Designing an antibody Fv against UPF0102 protein B7Z04_06480

The target is UPF0102 protein B7Z04_06480 from Rhodobacterales, with the sequence: MPFDFVSTPVQRSRSARGRRNHHSGHAAEGSVARHYESRGIAICARNWRGATGEIDLIGRDGDVVVFVEVKQSRTHDLAASHLSRAQVGRIFATVDEFLAGEPEGLLTDVRIDLALVDGQGRIDVVENAFAG

The starting Fv, numbered sequentially along each chain, is: VH: EVKLHQSGAELVNPGASVKISCKAPGYDLDITYTEWVKQRPGHGLEWIGEINDLFGSINYNEKFKDKATFTADTSSNTAYMQLSSLTSDDSAVYYCAKGRKIYWGQGTTVTVSS VL: DIELTQSPSSMYASLGERVTITCKASQDIEGFLNWFQQKPGKSPKTLIYHTKRLTDGVPSRFSGSGSGQDYSLIISSLEFEDMGIYYCLQLLDDSLTFGGGTKLELK

Predicted structure:
């Protein structure tokens, strides 16, 4: 994966850089999606938006719906440090919104993974990183 | 049923330190964050702060920044809070809590002798 | 800080009565609101998370509702075991904020 994330040279303000971070996240998300697909998990949605937030990737592993949060930085540890409890809360709320459209509803078997991407595009997946 | 188990009651002298443990069950539930809470009669419930059990990042309530220190040991599913330089104001019941549902520990009573 | 104001601070109610406890936030908390119960000398027990979802083992007479800044805990038919103090808790941001509590006593 030669280019799994992209940064621009003008990275100063968070509000001014929101669009850049969104584009950067798309590149890492693509690499992560291919990672899952190479392991037999079909990615069925990307950047799914609910009322409360957004889910980066959604895949299916048999009867289990796999939700993936993608974080990237220079190192995996630094990427992980950007995950806050408030962000975890929004992920769960958005997952519940997605499940409302599923045949089994909130009884659907789910797994929520954290995919960490470093500056060289290497992917480390923490499977089932958040208890449900 | 998820149950968090905290270490037992402490009776300590002023100026001492105590370390309270909070052990999650053997399942790797949402141990991403351990919350610490202080309860005293007349003061309600006060959030002390939180630690990411897996990655070690910490967020202290500013009020407790110089009082509490958090650590975690993911291999034993145990989080710790150390309270330092204890005074009578630190006499309280301390709870840990975890997960988005907020599973509570049974509480640890700390009594600082006068 | 996000402030939570519970009402009432205490109340008396009869067995079988419908009980409503309210929690008002100082800003929109987007449904990130839990309810927990604490009996004297006991640890807290979460009843409801994220506005309306019941925790496993909680009787169906408990329900939650609300949105934005305004949230309610409802006990449809009060039972003796429901006596205790009820608290709301917000989890919107990276700090936890608690309501002042509502003491529920049998009439």
């Amino acid at each position: 994966m030669p280019f799994d994330f992209v940064s621009t040279p003008v990275q100063r303000s968070r509000s001014a850089r929101g669009r850049r971070n969104h584009h950067s996240g798309h590149a890492a998300e693509g690499s992560v999606a291919r990672h899952y697909e190479s392991r037999g998990i079909a990615i069925c949605a990307r950047n799914w938006r609910g009322a409360t937030g957004e889910i980066d990737l959604i895949g299916r592993d048999g009867d289990v719906v796999v939700f993936v949060e993608v974080k990237q930085s220079r190192t995996h540890d630094l990427a992980a440090s950007h995950l806050s409890r408030a962000q975890v809360g929004r992920i769960f709320a958005t997952v519940d919104e997605f499940l409302a459209g599923e045949p089994e509803g909130l009884l659907t078997d789910v797994r929520i993974d954290l995919a960490l991407v470093d500056g060289q595009g290497r992917i480390d997946v923490v499977e089932n990183a958040f208890a449900g | 049923e998820v149950k968090l188990h905290q270490s037992g009651a402490e009776l300590v002298n002023p100026g001492a330190s105590v370390k309270i443990s909070c052990k999650a069950p053997g399942y790797d539930l949402d141990i991403t964050y351990t919350e610490w809470v202080k309860q005293r009669p007349g003061h309600g419930l006060e959030w002390i702060g939180e630690i990411n059990d897996l990655f070690g990042s910490i967020n202290y309530n500013e009020k407790f920044k110089d009082k509490a220190t958090f650590t975690a040991d993911t291999s034993s599913n145990t989080a710790y809070m150390q309270l330092s330089s204890l005074t009578s104001d630190d006499s309280a019941v301390y709870y840990c809590a975890k997960g988005r549902k907020i599973y509570w520990g049974q509480g640890t009573t700390v009594t600082v002798s006068s | 800080d996000i402030e939570l104001t519970q009402s009432p601070s205490s109340m008396y109610a009869s067995l079988g009565e419908r009980v409503t406890i309210t929690c008002k936030a100082s800003q929109d908390i987007e449904g990130f609101l839990n309810w927990f119960q604490q009996k004297p000398g006991k640890s807290p027990k979460t009843l409801i998370y994220h506005t309306k979802r019941l925790t496993d083992g909680v009787p169906s007479r408990f329900s939650g509702s609300g949105s934005g800044q305004d949230y309610s805990l409802i006990i449809s038919s009060l039972e003796f075991e429901d006596m205790g103090i009820y608290y709301c808790l917000q989890l919107l941001d990276d700090s936890l904020t608690f309501g002042g509590g509502t003491k529920l006593e049998l009439k």

All structures and binding effects here are computed estimates, and none has been tested by experiment.

Design 1 puts phenylalanine in place of VH Tyr33, in CDR-H1. The tyrosine lies against target Ser84 and Arg85 and hydrogen-bonds to the backbone of Leu83 and Arg85. In our computational screen, this mutation is predicted to strengthen binding, and it becomes the baseline. The ring keeps its packing without the hydrogen bonds, so the hydroxyl perhaps costs more to bury than it earns.

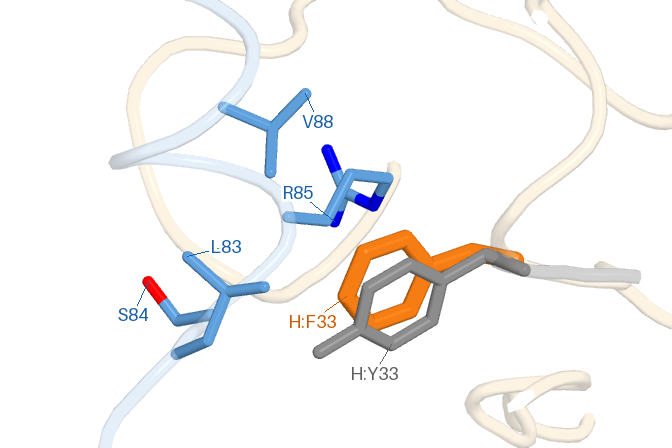
Phenylalanine (orange) in place of VH Tyr33 (gray), with target Leu83, Ser84, Arg85 and Val88 (blue). Each close-up shows one of several predicted models, with close polar atoms joined by dashes; the text goes by what most predictions agree on, which may be fewer bonds.

Design 2 has tyrosine in place of VH Asp28, a CDR-H1 residue with no lasting target contact. This binder is a comparable predicted hit to the baseline, which stays. The ring reaches target Ala131, but that small patch near the chain's end apparently offers little.

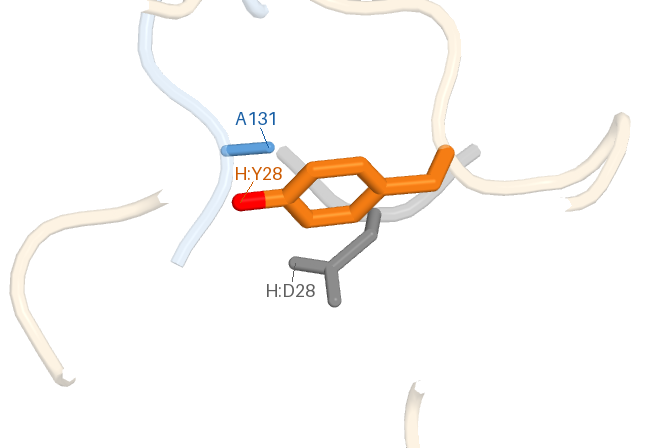
Tyrosine in place of VH Asp28, with target Ala131.

Design 3 puts alanine in place of VL Leu96, which packs from CDR-L3 against target Arg85. With this mutation, predicted affinity falls sharply, and it is dropped. No reliable pose emerges. A methyl group is probably too small to support the arginine's long side chain.

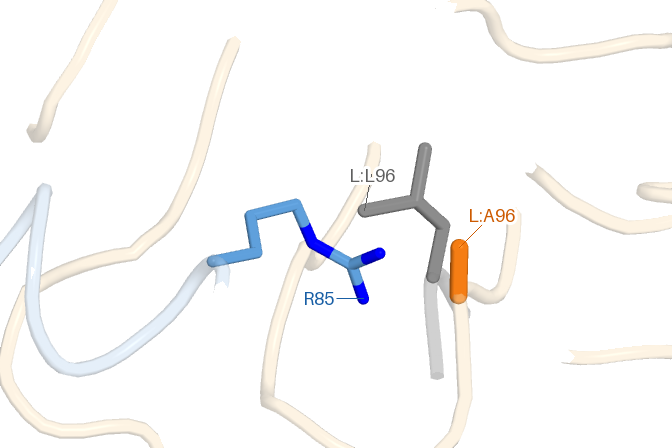
Alanine in place of VL Leu96, with target Arg85.

Design 4 has phenylalanine in place of VL Leu92, which only grazes target Ala86 and Arg90. The model expects binding to hold, and the baseline stands. The ring is just as loosely engaged, so its bulk seems to go unused.

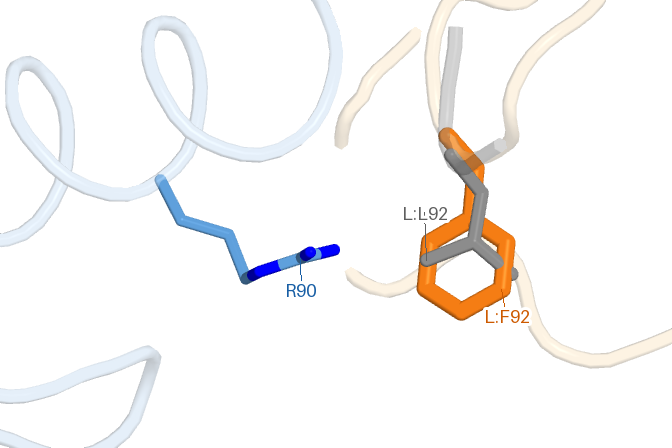
Phenylalanine in place of VL Leu92, with target Arg90.

Design 5 puts asparagine in place of VH Phe55, whose ring rests on target Ala80 and Leu114 from CDR-H2. This mutation is predicted to weaken binding and is not kept. Asparagine makes no stable contact, probably being too short and polar for this hydrophobic patch.

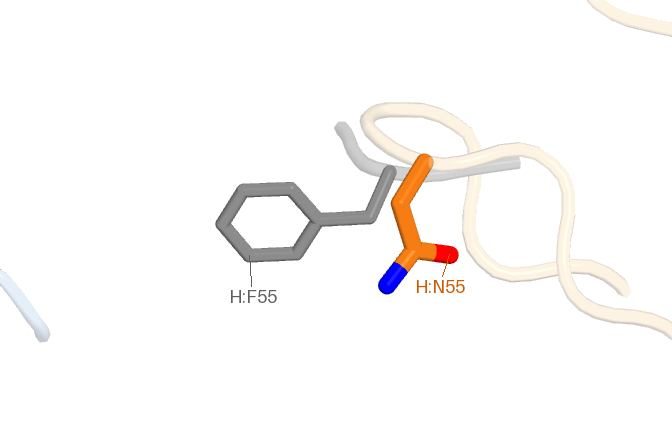
Asparagine in place of VH Phe55, with the old binder laid onto the new pose.

Design 6 has aspartate in place of VL Ser95, which brushes target Arg85. The result is a predicted hit on a par with the baseline, so serine stays. The pose shifts, yet aspartate also only brushes the arginine. A nearby opposite charge does not guarantee a salt bridge.

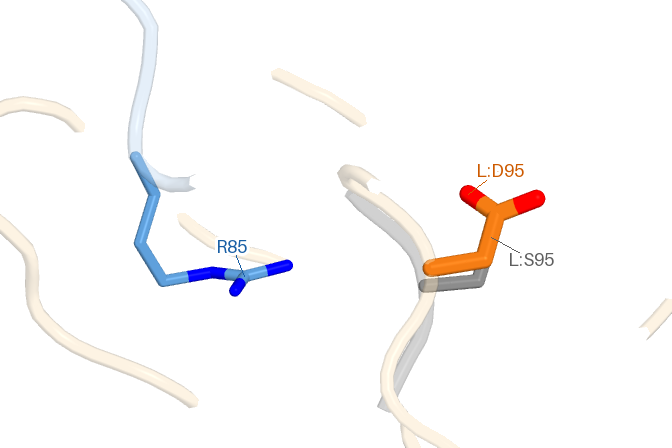
Aspartate in place of VL Ser95, with target Arg85.

Design 7 combines serine in place of VH Leu29, tyrosine in place of VH Leu54, glutamine in place of VH Arg100 and serine in place of VL Asp93. Leu29 packs on target Ala131, while Leu54 has no regular partner. Arg100, in CDR-H3, lies against target Phe92 and forms a salt bridge with Asp96, and the backbone of VL Asp93 bonds to target Arg85. Where these mutations are made, predicted affinity climbs, and all four enter the baseline.

VH Gln100 gives up the salt bridge, but hydrogen-bonds to the target's Arg85 backbone and packs on Val88 and Phe92. VH Ser29 loses contact, VH Tyr54 grazes target Val126, and VL Ser93 keeps the backbone bond. Elsewhere, VH Phe55 reaches target Leu116, the VL Leu91 backbone bonds to target Arg85, and VL Asp94 loses its bond to target Ala86. A neutral amide may fit well against the helix, but no single mutation can take the credit.

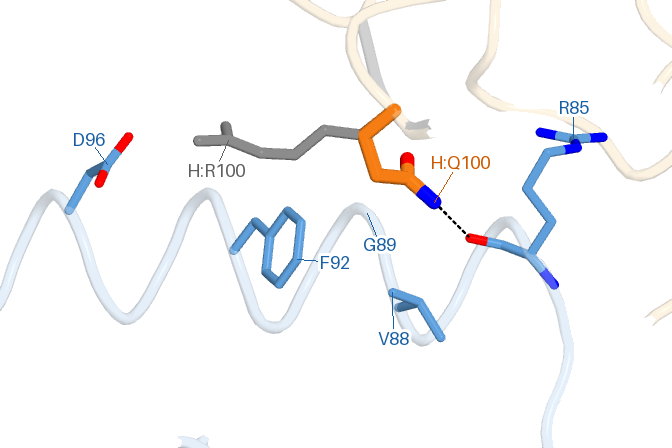
Glutamine in place of VH Arg100, with target Arg85, Val88, Gly89, Phe92 and Asp96.

Design 8 puts lysine in place of VL Arg53, the CDR-L2 residue that forms a salt bridge with target Asp96. The model expects binding to rise, and this becomes the baseline. Lysine keeps the bridge, while VH Gln100 gains a hydrogen bond to the target's Gly89 backbone. The slimmer side chain may let the helix settle closer.

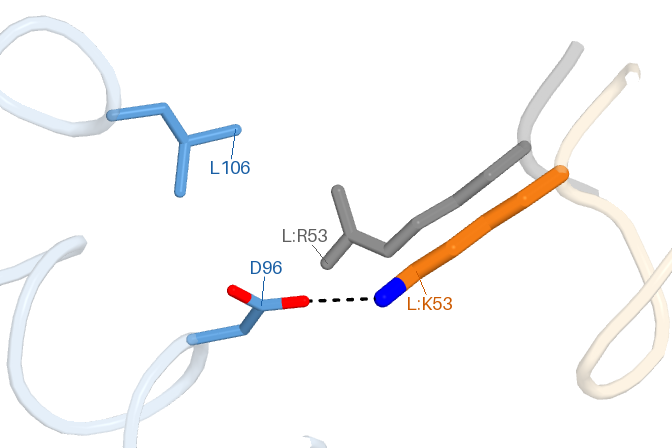
Lysine in place of VL Arg53, with target Asp96 and Leu106.

Design 9 combines glutamate in place of VH Tyr54 with methionine in place of VL Phe32, lysine in place of VL Leu91 and isoleucine in place of VL Leu96. Tyr54 grazes target Val126, and Phe32 covers target Gly89, Arg90 and Ala93. Leu91 and Leu96 meet target Arg85 by a backbone bond and by packing, respectively. In our screen, the set is predicted to weaken binding greatly, and it is discarded.

The pose shifts. VH Glu54 has no steady partner and VL Met32 touches only target Gly89, while VL Lys91 and Ile96 retain the contacts with target Arg85. Reduced coverage of the helix and a positive charge near the arginine are plausible causes, though this design cannot separate them.

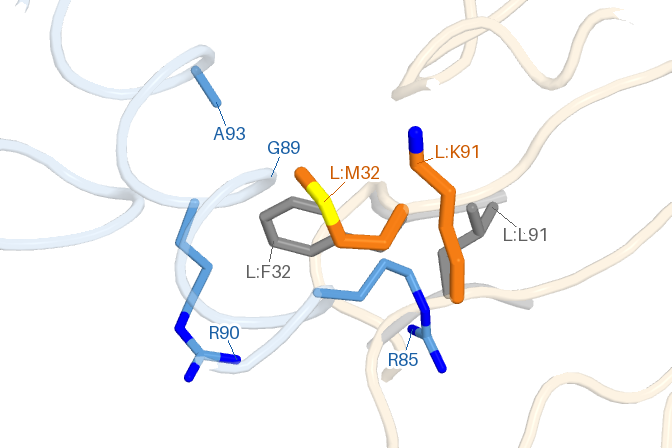
Methionine in place of VL Phe32 and lysine in place of VL Leu91, with target Arg85, Gly89, Arg90 and Ala93.

Design 10 has leucine in place of VH Phe33, which packs on target Ser84 and Arg85. This binder is a far weaker predicted hit than the baseline and is set aside. The model finds no dependable pose, suggesting that the site needs a flat ring and that hydrophobicity alone is insufficient.

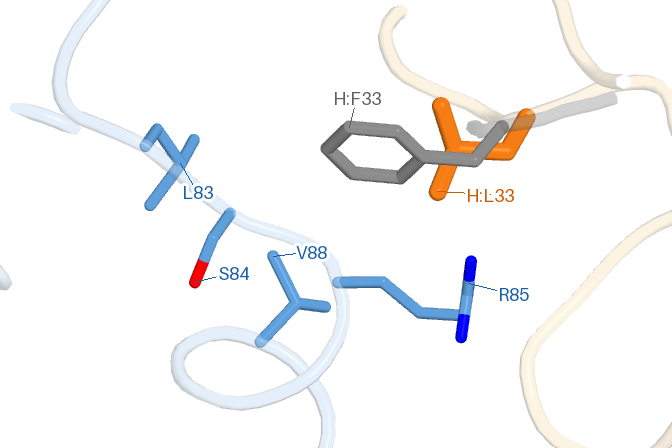
Leucine in place of VH Phe33, with target Leu83, Ser84, Arg85 and Val88.

Design 11 puts valine in place of VH Glu50, which packs against target Arg85 and forms a salt bridge with it. Predicted affinity is preserved, and the baseline keeps glutamate. Valine makes no lasting contact, but VH Phe33 gains packing on target Leu83 and Val88, and VL Asp94 bonds to target Ser84. These gains may offset the lost bridge.

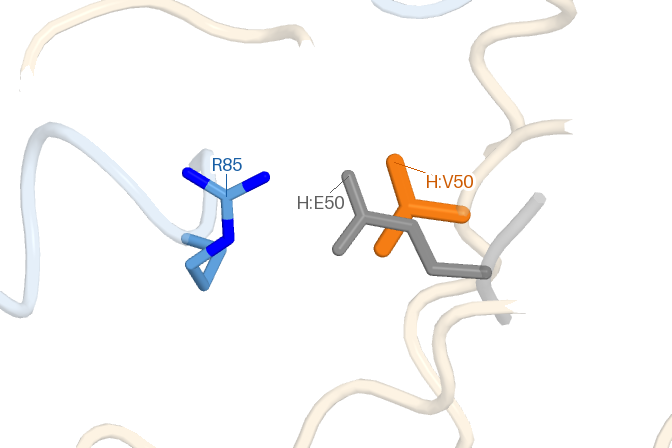
Valine in place of VH Glu50, with target Arg85.

Design 12 has lysine in place of VH Asp30, which rests on target Ala131. The model expects binding to hold, so the baseline is unchanged. Lysine bonds to the target's Glu127 backbone and packs on Ala129, while VH Ser29 bonds to the backbone of target Ala129 and Ala131. Such bonds may merely replace ones to water.

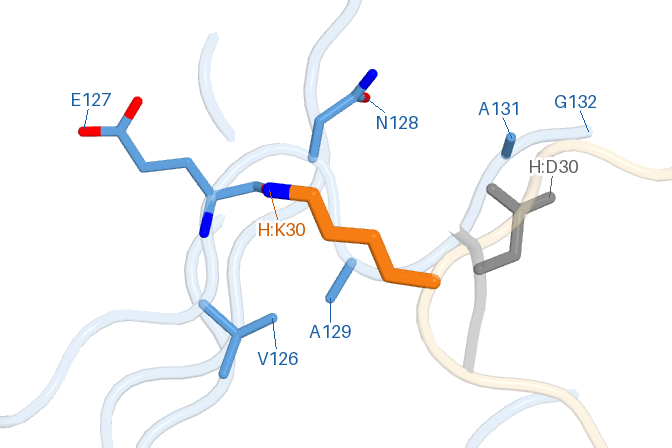
Lysine in place of VH Asp30, with target Val126 through Ala129, Ala131 and Gly132.

Design 13 puts tyrosine in place of VH Phe33, the ring against target Ser84 and Arg85. This mutation is predicted to weaken binding, and phenylalanine stays. Tyrosine keeps the packing and bonds to the target backbone from Leu83 to Arg85, but VH Gln100 loses its bond to target Gly89. As in design 1, the hydroxyl seems to be a net cost.

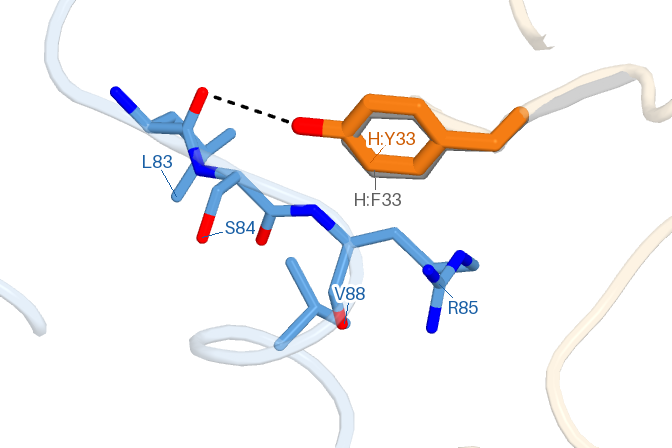
Tyrosine in place of VH Phe33, with the old binder laid onto the new pose and target Leu83, Ser84, Arg85 and Val88.

Design 14 puts tryptophan in place of VH Phe33, at the same site on target Ser84 and Arg85. This binder is a comparable predicted hit, and the baseline remains. The pose shifts as the larger ring also reaches target Leu83 and Val88. VH Tyr54 now packs on target Val126, but VH Gln100 loses its bond to target Gly89, so gains and losses may cancel.

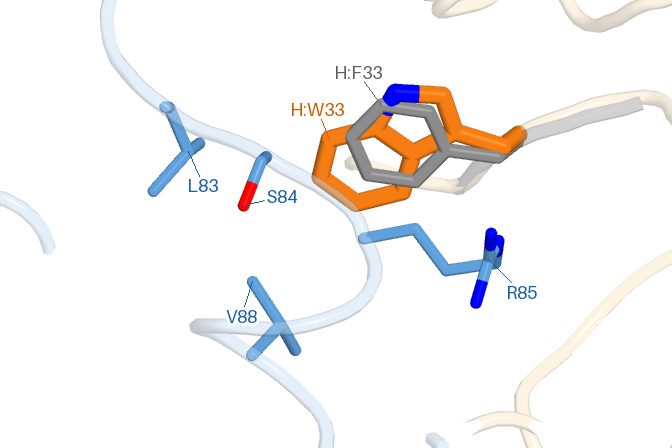
Tryptophan in place of VH Phe33, with target Leu83, Ser84, Arg85 and Val88.

Design 15 has glutamate in place of VH Tyr54, which lightly touches target Val126. With this mutation alone, predicted affinity slips, and it is not kept. Glutamate finds no stable partner, and VH Phe55 loses target Leu116, although VH Ile31 gains packing on target Leu83. A charge probably suits this hydrophobic edge poorly, which may also explain part of design 9.

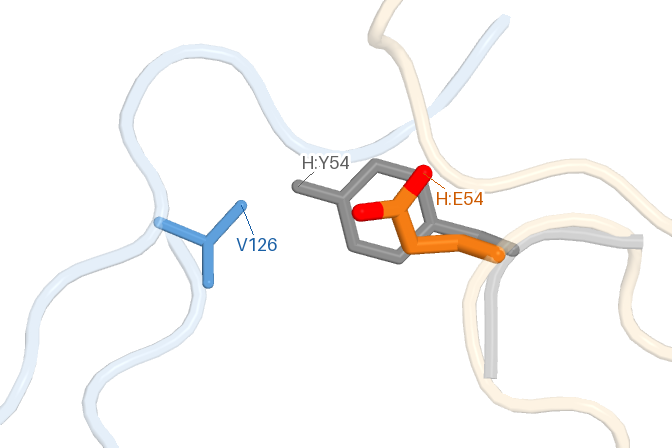
Glutamate in place of VH Tyr54, with target Val126.

The best overall is design 8, which has a confidently modeled interface and is predicted to bind far better than the start. It carries VH Ser29, Phe33, Tyr54 and Gln100, with VL Lys53 and Ser93.

Its sequence is: VH: EVKLHQSGAELVNPGASVKISCKAPGYDSDITFTEWVKQRPGHGLEWIGEINDYFGSINYNEKFKDKATFTADTSSNTAYMQLSSLTSDDSAVYYCAKGQKIYWGQGTTVTVSS VL: DIELTQSPSSMYASLGERVTITCKASQDIEGFLNWFQQKPGKSPKTLIYHTKKLTDGVPSRFSGSGSGQDYSLIISSLEFEDMGIYYCLQLLSDSLTFGGGTKLELK

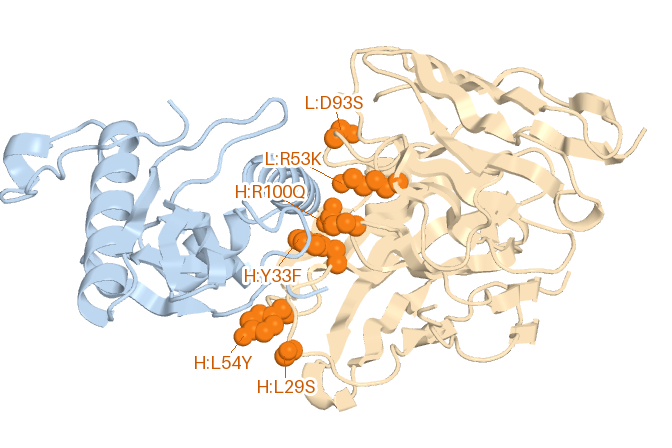
The whole final complex, with the target pale blue, the binder pale orange and the side chains that differ from the start as orange spheres.

The predictions favor a binder that encloses target Arg85. That means an aromatic ring without a hydroxyl at VH 33, a substantial hydrophobic side chain at VL 96, and backbone hydrogen bonds from CDR-L3. VH Glu35 and Glu50 supply salt bridges, though the latter appears replaceable.

Along the target helix, the favored design has VH Gln100 against Val88, Gly89 and Phe92, and VL Phe32 over Gly89, Arg90 and Ala93, although neither position was tested alone. VL Glu30 pairs with target Arg90, and lysine is preferred to arginine at VL 53, opposite target Asp96. The patch formed by target Ala80, Leu114 and Leu116 favors a large hydrophobic residue at VH 55.

The predictions argue against leucine or tyrosine at VH 33, alanine at VL 96, asparagine at VH 55 and glutamate at VH 54. The substitutions tried at VH 28 and 30 and at VL 92 and 95 make little predicted difference, even when they add contacts.